Scientist: The surface this nanobody covers, on a DUF4157 domain-containing protein from Rhodobacterales, combines proline-rich loops with parts of helices and strands. Both chains are numbered sequentially, with no antibody numbering scheme.

The target is: MRLALVLLALTSVAACTRPLTPAEMALVAPLHGPTLDTAAARITRAPGVGLFPITFDARPRTTCRERIVPPMTGRITAPTAGIVLFNRLFVSTPAHLPDYAAPFGPDQRLDLPAAMFLVHELTHVWQWQNRDLTGYHPARAFGEQVAMDDPYLFDANTSAPFLSHGYEVQASLVEEYLCCASLDPNGARTDRLKQLLREVMPVAEPEAFARPVWVPHEDDLPNICN

The starting binder is: EVQLVESGGGVVQPGGSLRLSCAASGFRIKLGNMYWYRQAAGIERELIASIKNDGTIDYVKSVKGRFTISRDNSENTMYLQMNSLRAEDTGLYYCAKGPVPFYGGLLISRDEPDYWGQGTLVTVSS

Predicted structure:
Amino acid sequence: MRLALVLLALTSVAACTRPLTPAEMALVAPLHGPTLDTAAARITRAPGVGLFPITFDARPRTTCRERIVPPMTGRITAPTAGIVLFNRLFVSTPAHLPDYAAPFGPDQRLDLPAAMFLVHELTHVWQWQNRDLTGYHPARAFGEQVAMDDPYLFDANTSAPFLSHGYEVQASLVEEYLCCASLDPNGARTDRLKQLLREVMPVAEPEAFARPVWVPHEDDLPNICN
Amino acid sequence: EVQLVESGGGVVQPGGSLRLSCAASGFRIKLGNMYWYRQAAGIERELIASIKNDGTIDYVKSVKGRFTISRDNSENTMYLQMNSLRAEDTGLYYCAKGPVPFYGGLLISRDEPDYWGQGTLVTVSS
């Protein structure tokens, strides 16, 4: 079993590994800035990712992340789209894109959910690269996963220090700022997230995120980041 | 805004062929599950072909071997090549999409469509 899993991972890495694209680097530059070494990051299509789905209760629609997708109810079972090991993002075949940040369609819009996915996962790369600051190591990451019912659930209005949050909440806060800065640049939550993230990374003012974006659910956009 | 626009329907003789197109806008067709449905007069809309975001293709038995679903991600368009058409293939053909897979590091894949096209009419008559 262990040898077969190692052999599967090795063949997947050799077949489908790429560096970040220029658009992907430009996406994260106004977030992590020089605190993330993007040249070291790699994206690998790995067919084994997502074989083990997770189940969670539908989350409150209080965040930008929840409000840009159609409402969910009850229990949800979904495969993970990616996992991060060190500087490498492993993505499932259905989740693999050649560029998560390239504009698409006649309106040349950013796919905001896809961009938020990349930002979330690259924040895990950032946590590894900055482990003297973040305290990242395998035992802490494992402990977080087994101790929490939903490690991705977070209070978008938190005033607690950034580093006091779990690793998945830290990544969720960064993607929430991308979402809020893109859709509600003058929102009160947008400003709070900016200040919170600036404890640890040099996030840009919301104007740096002014561009056409696409979201799958447009009915809940007004004041999405109050 | 998500839009799906079908085209390519028409009148054809039994044994003939048609190629339906579904032009998508407002989302990347690769990210979703895509479907063809048909509705004959007076009956429920039925799923006839699907192409999932992982590339998996399925057909109902009545069209398997005669119909081919495909997509062109660079043109953001899905196709249905219909060969060896029969009178029972007459109906209104809809394309549909499933939900976007990205959500907080997860793939959200639901089999129920969330957007539908207006439909294109196919008539097979002698």

Colleague: The binder meets that surface mostly through CDR3, with some help from CDR1 and CDR2. All structures and binding effects here come from computation rather than measurement.

Scientist: If the binder variant with I29R and R110W were made, would it lose grip on the target?

Colleague: No, its grip is predicted to tighten. In CDR1, R29 reaches target L97, whereas I29 has no lasting contact. In CDR3, R110 only grazes the target, while W110 rests against target V69, P70 and M72, a nonpolar patch that plausibly suits an indole. Either mutation could be responsible, and both enter the parent sequence, on which the next trial builds.

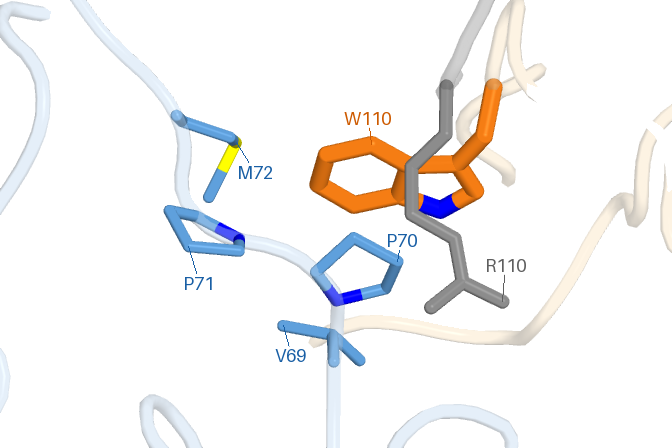
R110W beside target V69, P70, P71 and M72, with the old binder overlaid on the new pose, the old side chain gray, the new orange and target residues blue. The close-ups each come from a single predicted structure, whose polar contacts are dashed; the text follows the consensus of the predictions, so the two can differ.

Scientist: With Y103D and W110E, is binding tightened or loosened?

Colleague: Greatly loosened, the prediction suggests, so neither is kept. Binder Y103 lies against target F56, R65, E66, V69 and M72 and hydrogen-bonds to R59 and E66. The variant cannot be placed reliably, but trading two packed aromatic rings for carboxylates probably sacrifices much nonpolar contact.

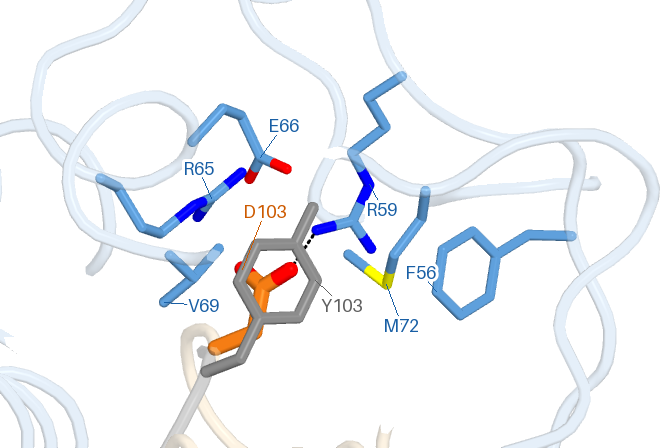
Y103D with target F56, R59, R65, E66, V69 and M72.

Scientist: Does Y103F with G105L enhance binding?

Colleague: No, it reduces predicted binding, and the parent sequence stands. F103 keeps the ring contacts but loses both hydrogen bonds. L105 retains glycine's backbone bond to target A81 and adds contacts with target T80, F117, H120, E121 and Y152. The missing hydroxyl, or leucine's bulk beside polar groups, could explain the loss.

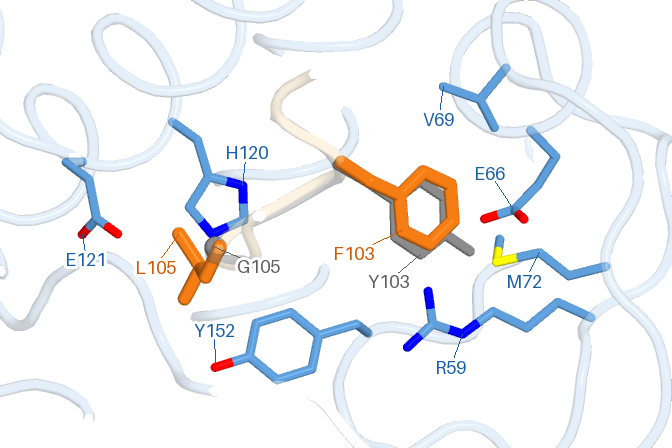
Y103F and G105L with target R59, E66, H120, E121 and Y152.

Scientist: How would you characterise the impact of P101F on the bound state?

Colleague: The modelled bound state is stabilised. Proline touches only target P216, while phenylalanine also reaches V69, P70 and M72. The ring appears to bridge two nonpolar loop surfaces, and P101F joins the parent sequence.

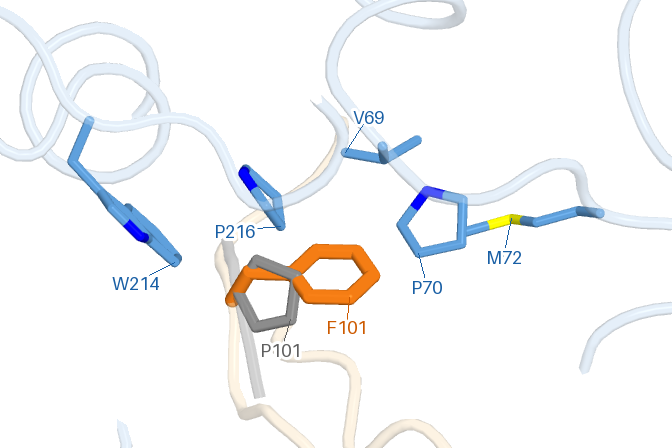
P101F with target V69, P70, M72, W214 and P216.

Scientist: Would a variant with G105T and L107M lose grip?

Colleague: No, its expected grip stays about the same, and neither is adopted. T105 keeps the backbone bond to target A81 and adds contact with H120 and E121. M107, like leucine, touches target P94 and A95 and bonds to P79 through its backbone.

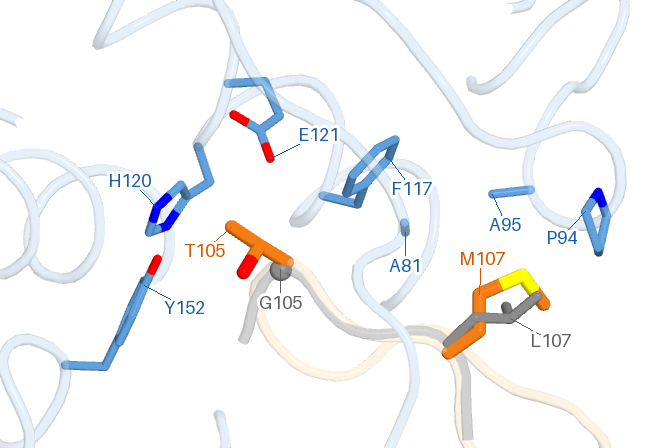
G105T and L107M with target A81, P94, A95, H120 and E121.

Scientist: With R28K and F101N, is binding tightened or loosened?

Colleague: Loosened, by the look of the model, so both are dropped. Binder R28 touches target F104, hydrogen-bonds to the D99 backbone and forms a salt bridge with D111, but lysine merely brushes F104. N101 keeps only target P216, undoing the bridge between loops. Either loss may matter.

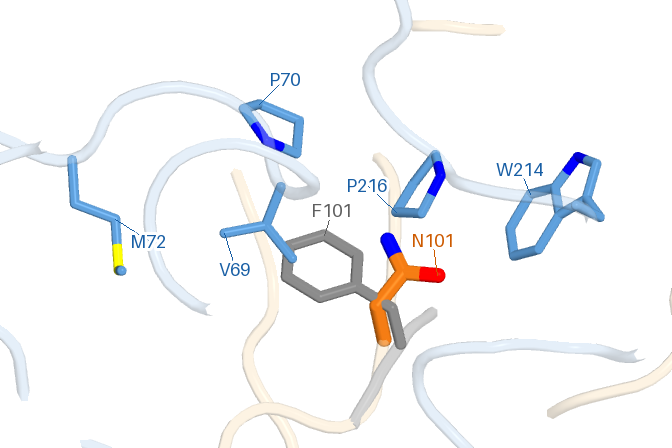
F101N with target V69, P70, M72 and P216.

Scientist: Does W110V enhance binding?

Colleague: No, it reduces computed binding, and tryptophan stays. Valine seems too short to reach target P70 and M72. Binder F101 and I108 also lose touch with target M72, suggesting that the indole supports a cluster of contacts.

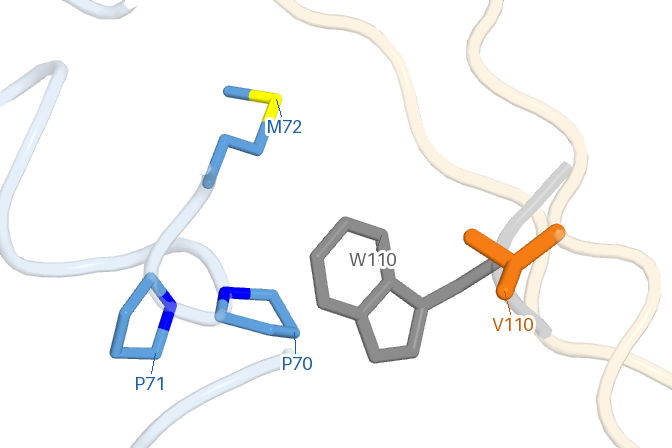
W110V with target P70, P71 and M72.

Scientist: How do F102L and W110V together affect the bound state?

Colleague: It is predicted to be destabilised, so the pair is discarded. L102 keeps target Y100, A114 and F117 but loses the ring's contacts with A81, A95 and P113. V110 again finds no steady partner. Since W110V is unfavourable alone, this trial does not establish a cost for F102L.

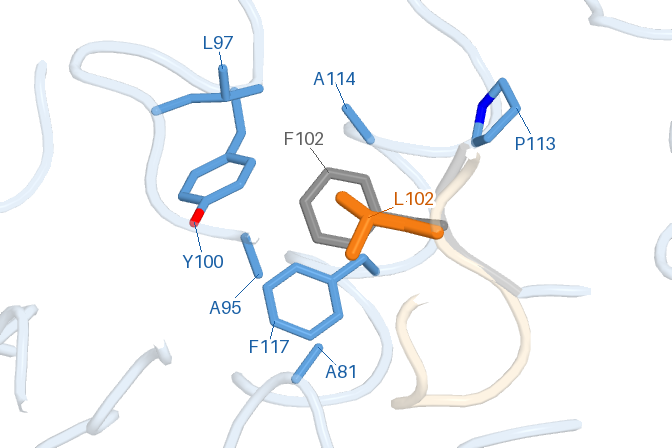
F102L with target A81, A95, Y100, P113, A114 and F117.

Scientist: If the G104D variant were made, would it lose grip?

Colleague: No, its predicted grip is much the same, and glycine remains. Glycine only skims target R65 and Y152, whereas aspartate forms salt bridges with target R59 and R65 and rests against Y152. The cost of stripping water from those charges may cancel their attraction.

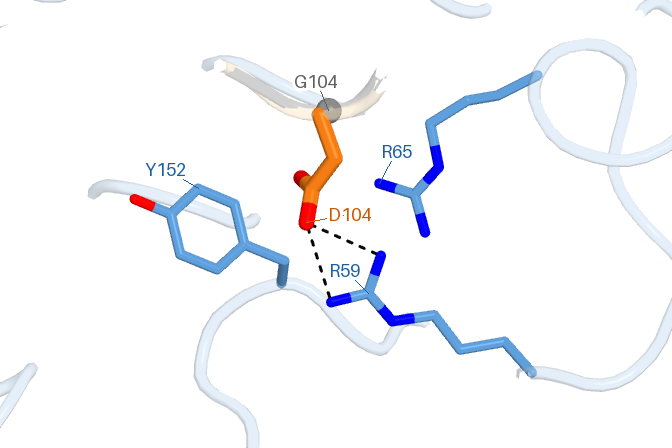
G104D with target R59, R65 and Y152.

Scientist: Do R29K and Y103K tighten or loosen binding?

Colleague: Seemingly neither, in the model, so the parent sequence is unchanged. K29 preserves arginine's salt bridge to target D111 and touches L97. K103 loses tyrosine's contacts with target F56 and R65 and sits near the like-charged R59, but keeps V69 and M72 and forms a salt bridge with E66, which may compensate.

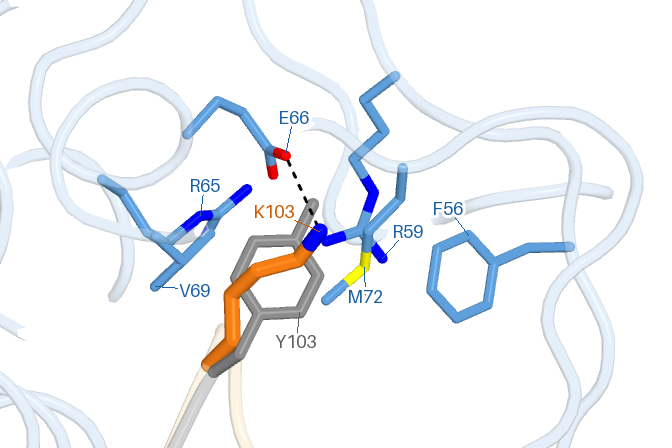
Y103K with target F56, R59, R65, E66, V69 and M72.

Scientist: Does F101Y with F102Y enhance binding?

Colleague: No, computed binding is essentially unaltered, and neither is retained. Y101 exchanges target V69 and M72 for W214. Y102 keeps most ring contacts and hydrogen-bonds to the backbone of target A95. Binder W110 gains a bond to target P70, but backbone bonds to target A81 and P79 disappear, so gains and losses may balance.

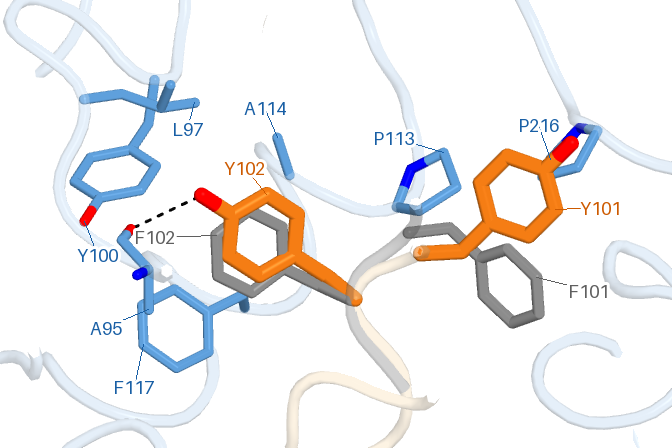
F101Y and F102Y with target A95, Y100, F117 and P216.

Scientist: What is the impact of R28L and L106I on the bound state?

Colleague: Its predicted stability hardly changes, so the parent sequence stands. I106 meets target I54, F56 and A78 just as leucine does. L28 gives up arginine's bonds to target D99 and D111, perhaps offset by binder F27 settling against target F104 and W214.

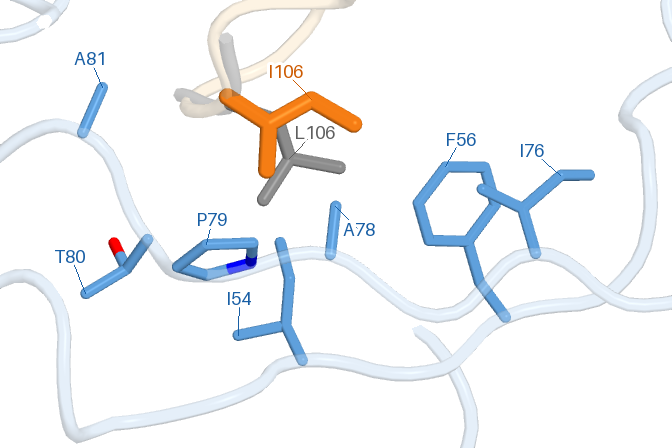
L106I with target I54, F56, I76 and A78.

Scientist: Would the binder lose grip with R28E and L107W?

Colleague: No, its modelled grip stays about level, and neither carries forward. E28 loses arginine's bonds but still touches target F104 and hydrogen-bonds to the backbone of target G105. W107 repeats leucine's contacts with target P79, P94 and A95, finding no new partner for its bulk.

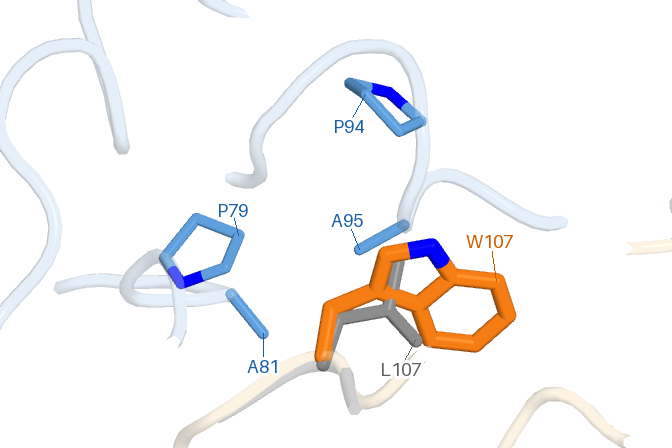
L107W with target P79, A81, P94 and A95.

Scientist: With R28T and D114K, is binding tightened or loosened?

Colleague: Tightened, according to the prediction, and both enter the parent sequence. Binder D114 has no stable contact, whereas K114 forms a salt bridge with target E218 and hydrogen-bonds to the P216 backbone. T28 loses arginine's bonds and scarcely meets target F104, while binder F27 gains target F104, R109 and W214. The new charge pair and the CDR1 packing are both plausible causes, which this trial cannot separate.

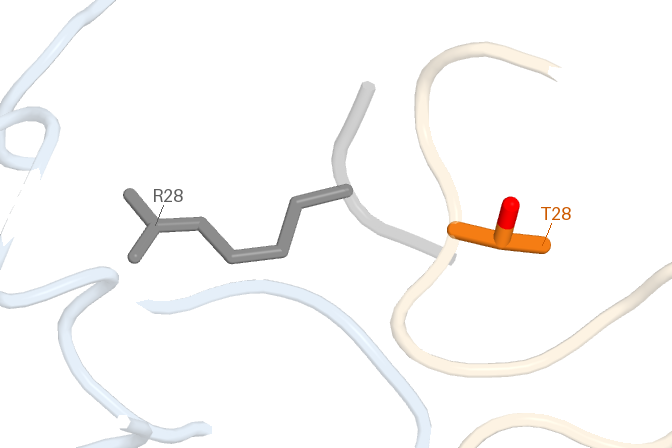
R28T, with the old binder overlaid on the new pose and no target residue near enough to draw.

Scientist: Does L107F enhance binding?

Colleague: No, expected binding is about the same, so leucine stays. Both side chains touch target P94 and A95. As with methionine and tryptophan, a different hydrophobic shape seems to add little here.

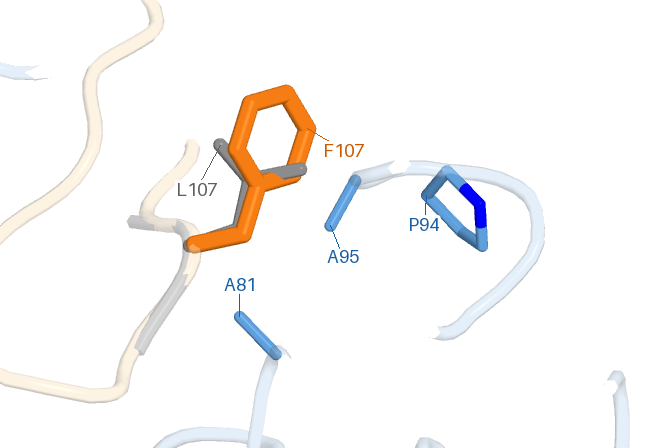
L107F with target A81, P94 and A95.

Scientist: How would you characterise the impact of F101Y alone?

Colleague: The computed bound state is destabilised, and phenylalanine remains. Tyrosine keeps target V69, P70 and P216 but loses M72, and binder K114 loses its salt bridge. The hydroxyl may fit this nonpolar site poorly, although the neutral trial with F102Y, on an earlier parent sequence, suggests that the cost depends on context.

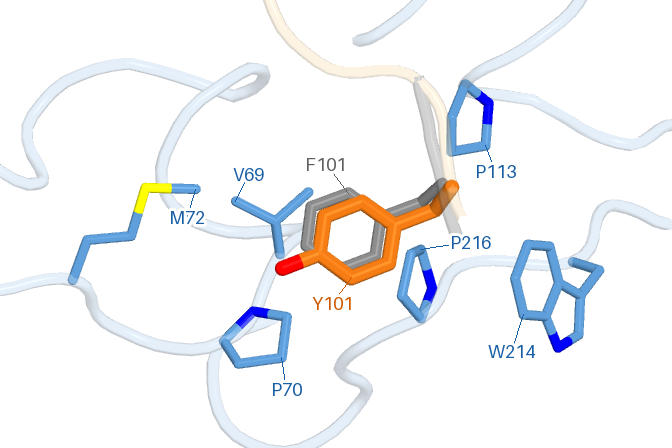
F101Y with target V69, P70, M72 and P216.

Scientist: If the W110I variant were made, would it lose grip?

Colleague: Yes, its grip is predicted to loosen, so it is set aside. Isoleucine loses tryptophan's contacts with target P70, P71 and M72. Binder F101 also parts from target M72, and binder K114 loses its salt bridge. As with valine, hydrophobicity without reach seems insufficient.

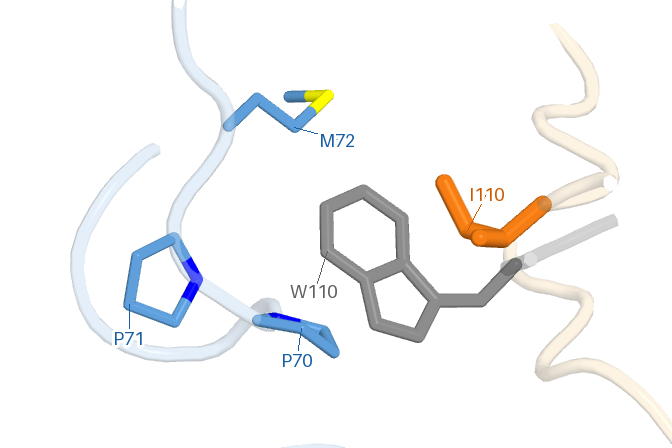
W110I with target P70, P71 and M72.

Scientist: Which design comes out best overall?

Colleague: The one carrying R28T, I29R, P101F, R110W and D114K. It is predicted to bind far better than the starting design, and its interface is modelled with confidence.

Its sequence is: EVQLVESGGGVVQPGGSLRLSCAASGFTRKLGNMYWYRQAAGIERELIASIKNDGTIDYVKSVKGRFTISRDNSENTMYLQMNSLRAEDTGLYYCAKGPVFFYGGLLISWDEPKYWGQGTLVTVSS

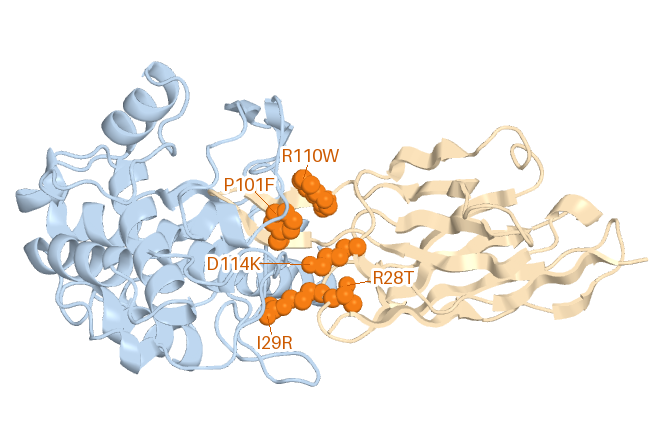
The whole final complex, with the target pale blue, the binder pale orange and side chains that differ from the start as orange spheres.

Scientist: What does this target want from a binder?

Colleague: The predictions most clearly favour large aromatic side chains around target P70 and M72: phenylalanine at binder position 101, bridging to target P216, and tryptophan at binder position 110. Binder F102 occupies the nonpolar site around target Y100 and F117, while binder Y103 combines packing with a polar bond to target E66, a role lysine may also fill. Positive residues at binder positions 29 and 114 complement target D111 and E218, though neither mutation is isolated.

Binder positions 106 and 107 accept the hydrophobic alternatives tried, and position 28 tolerates varied chemistry. The predictions disfavour short branched residues at 110, proline or added polarity at 101, acids at 103 and 110 together, and Y103F combined with G105L. They also show that extra contacts, even salt bridges, need not improve a design.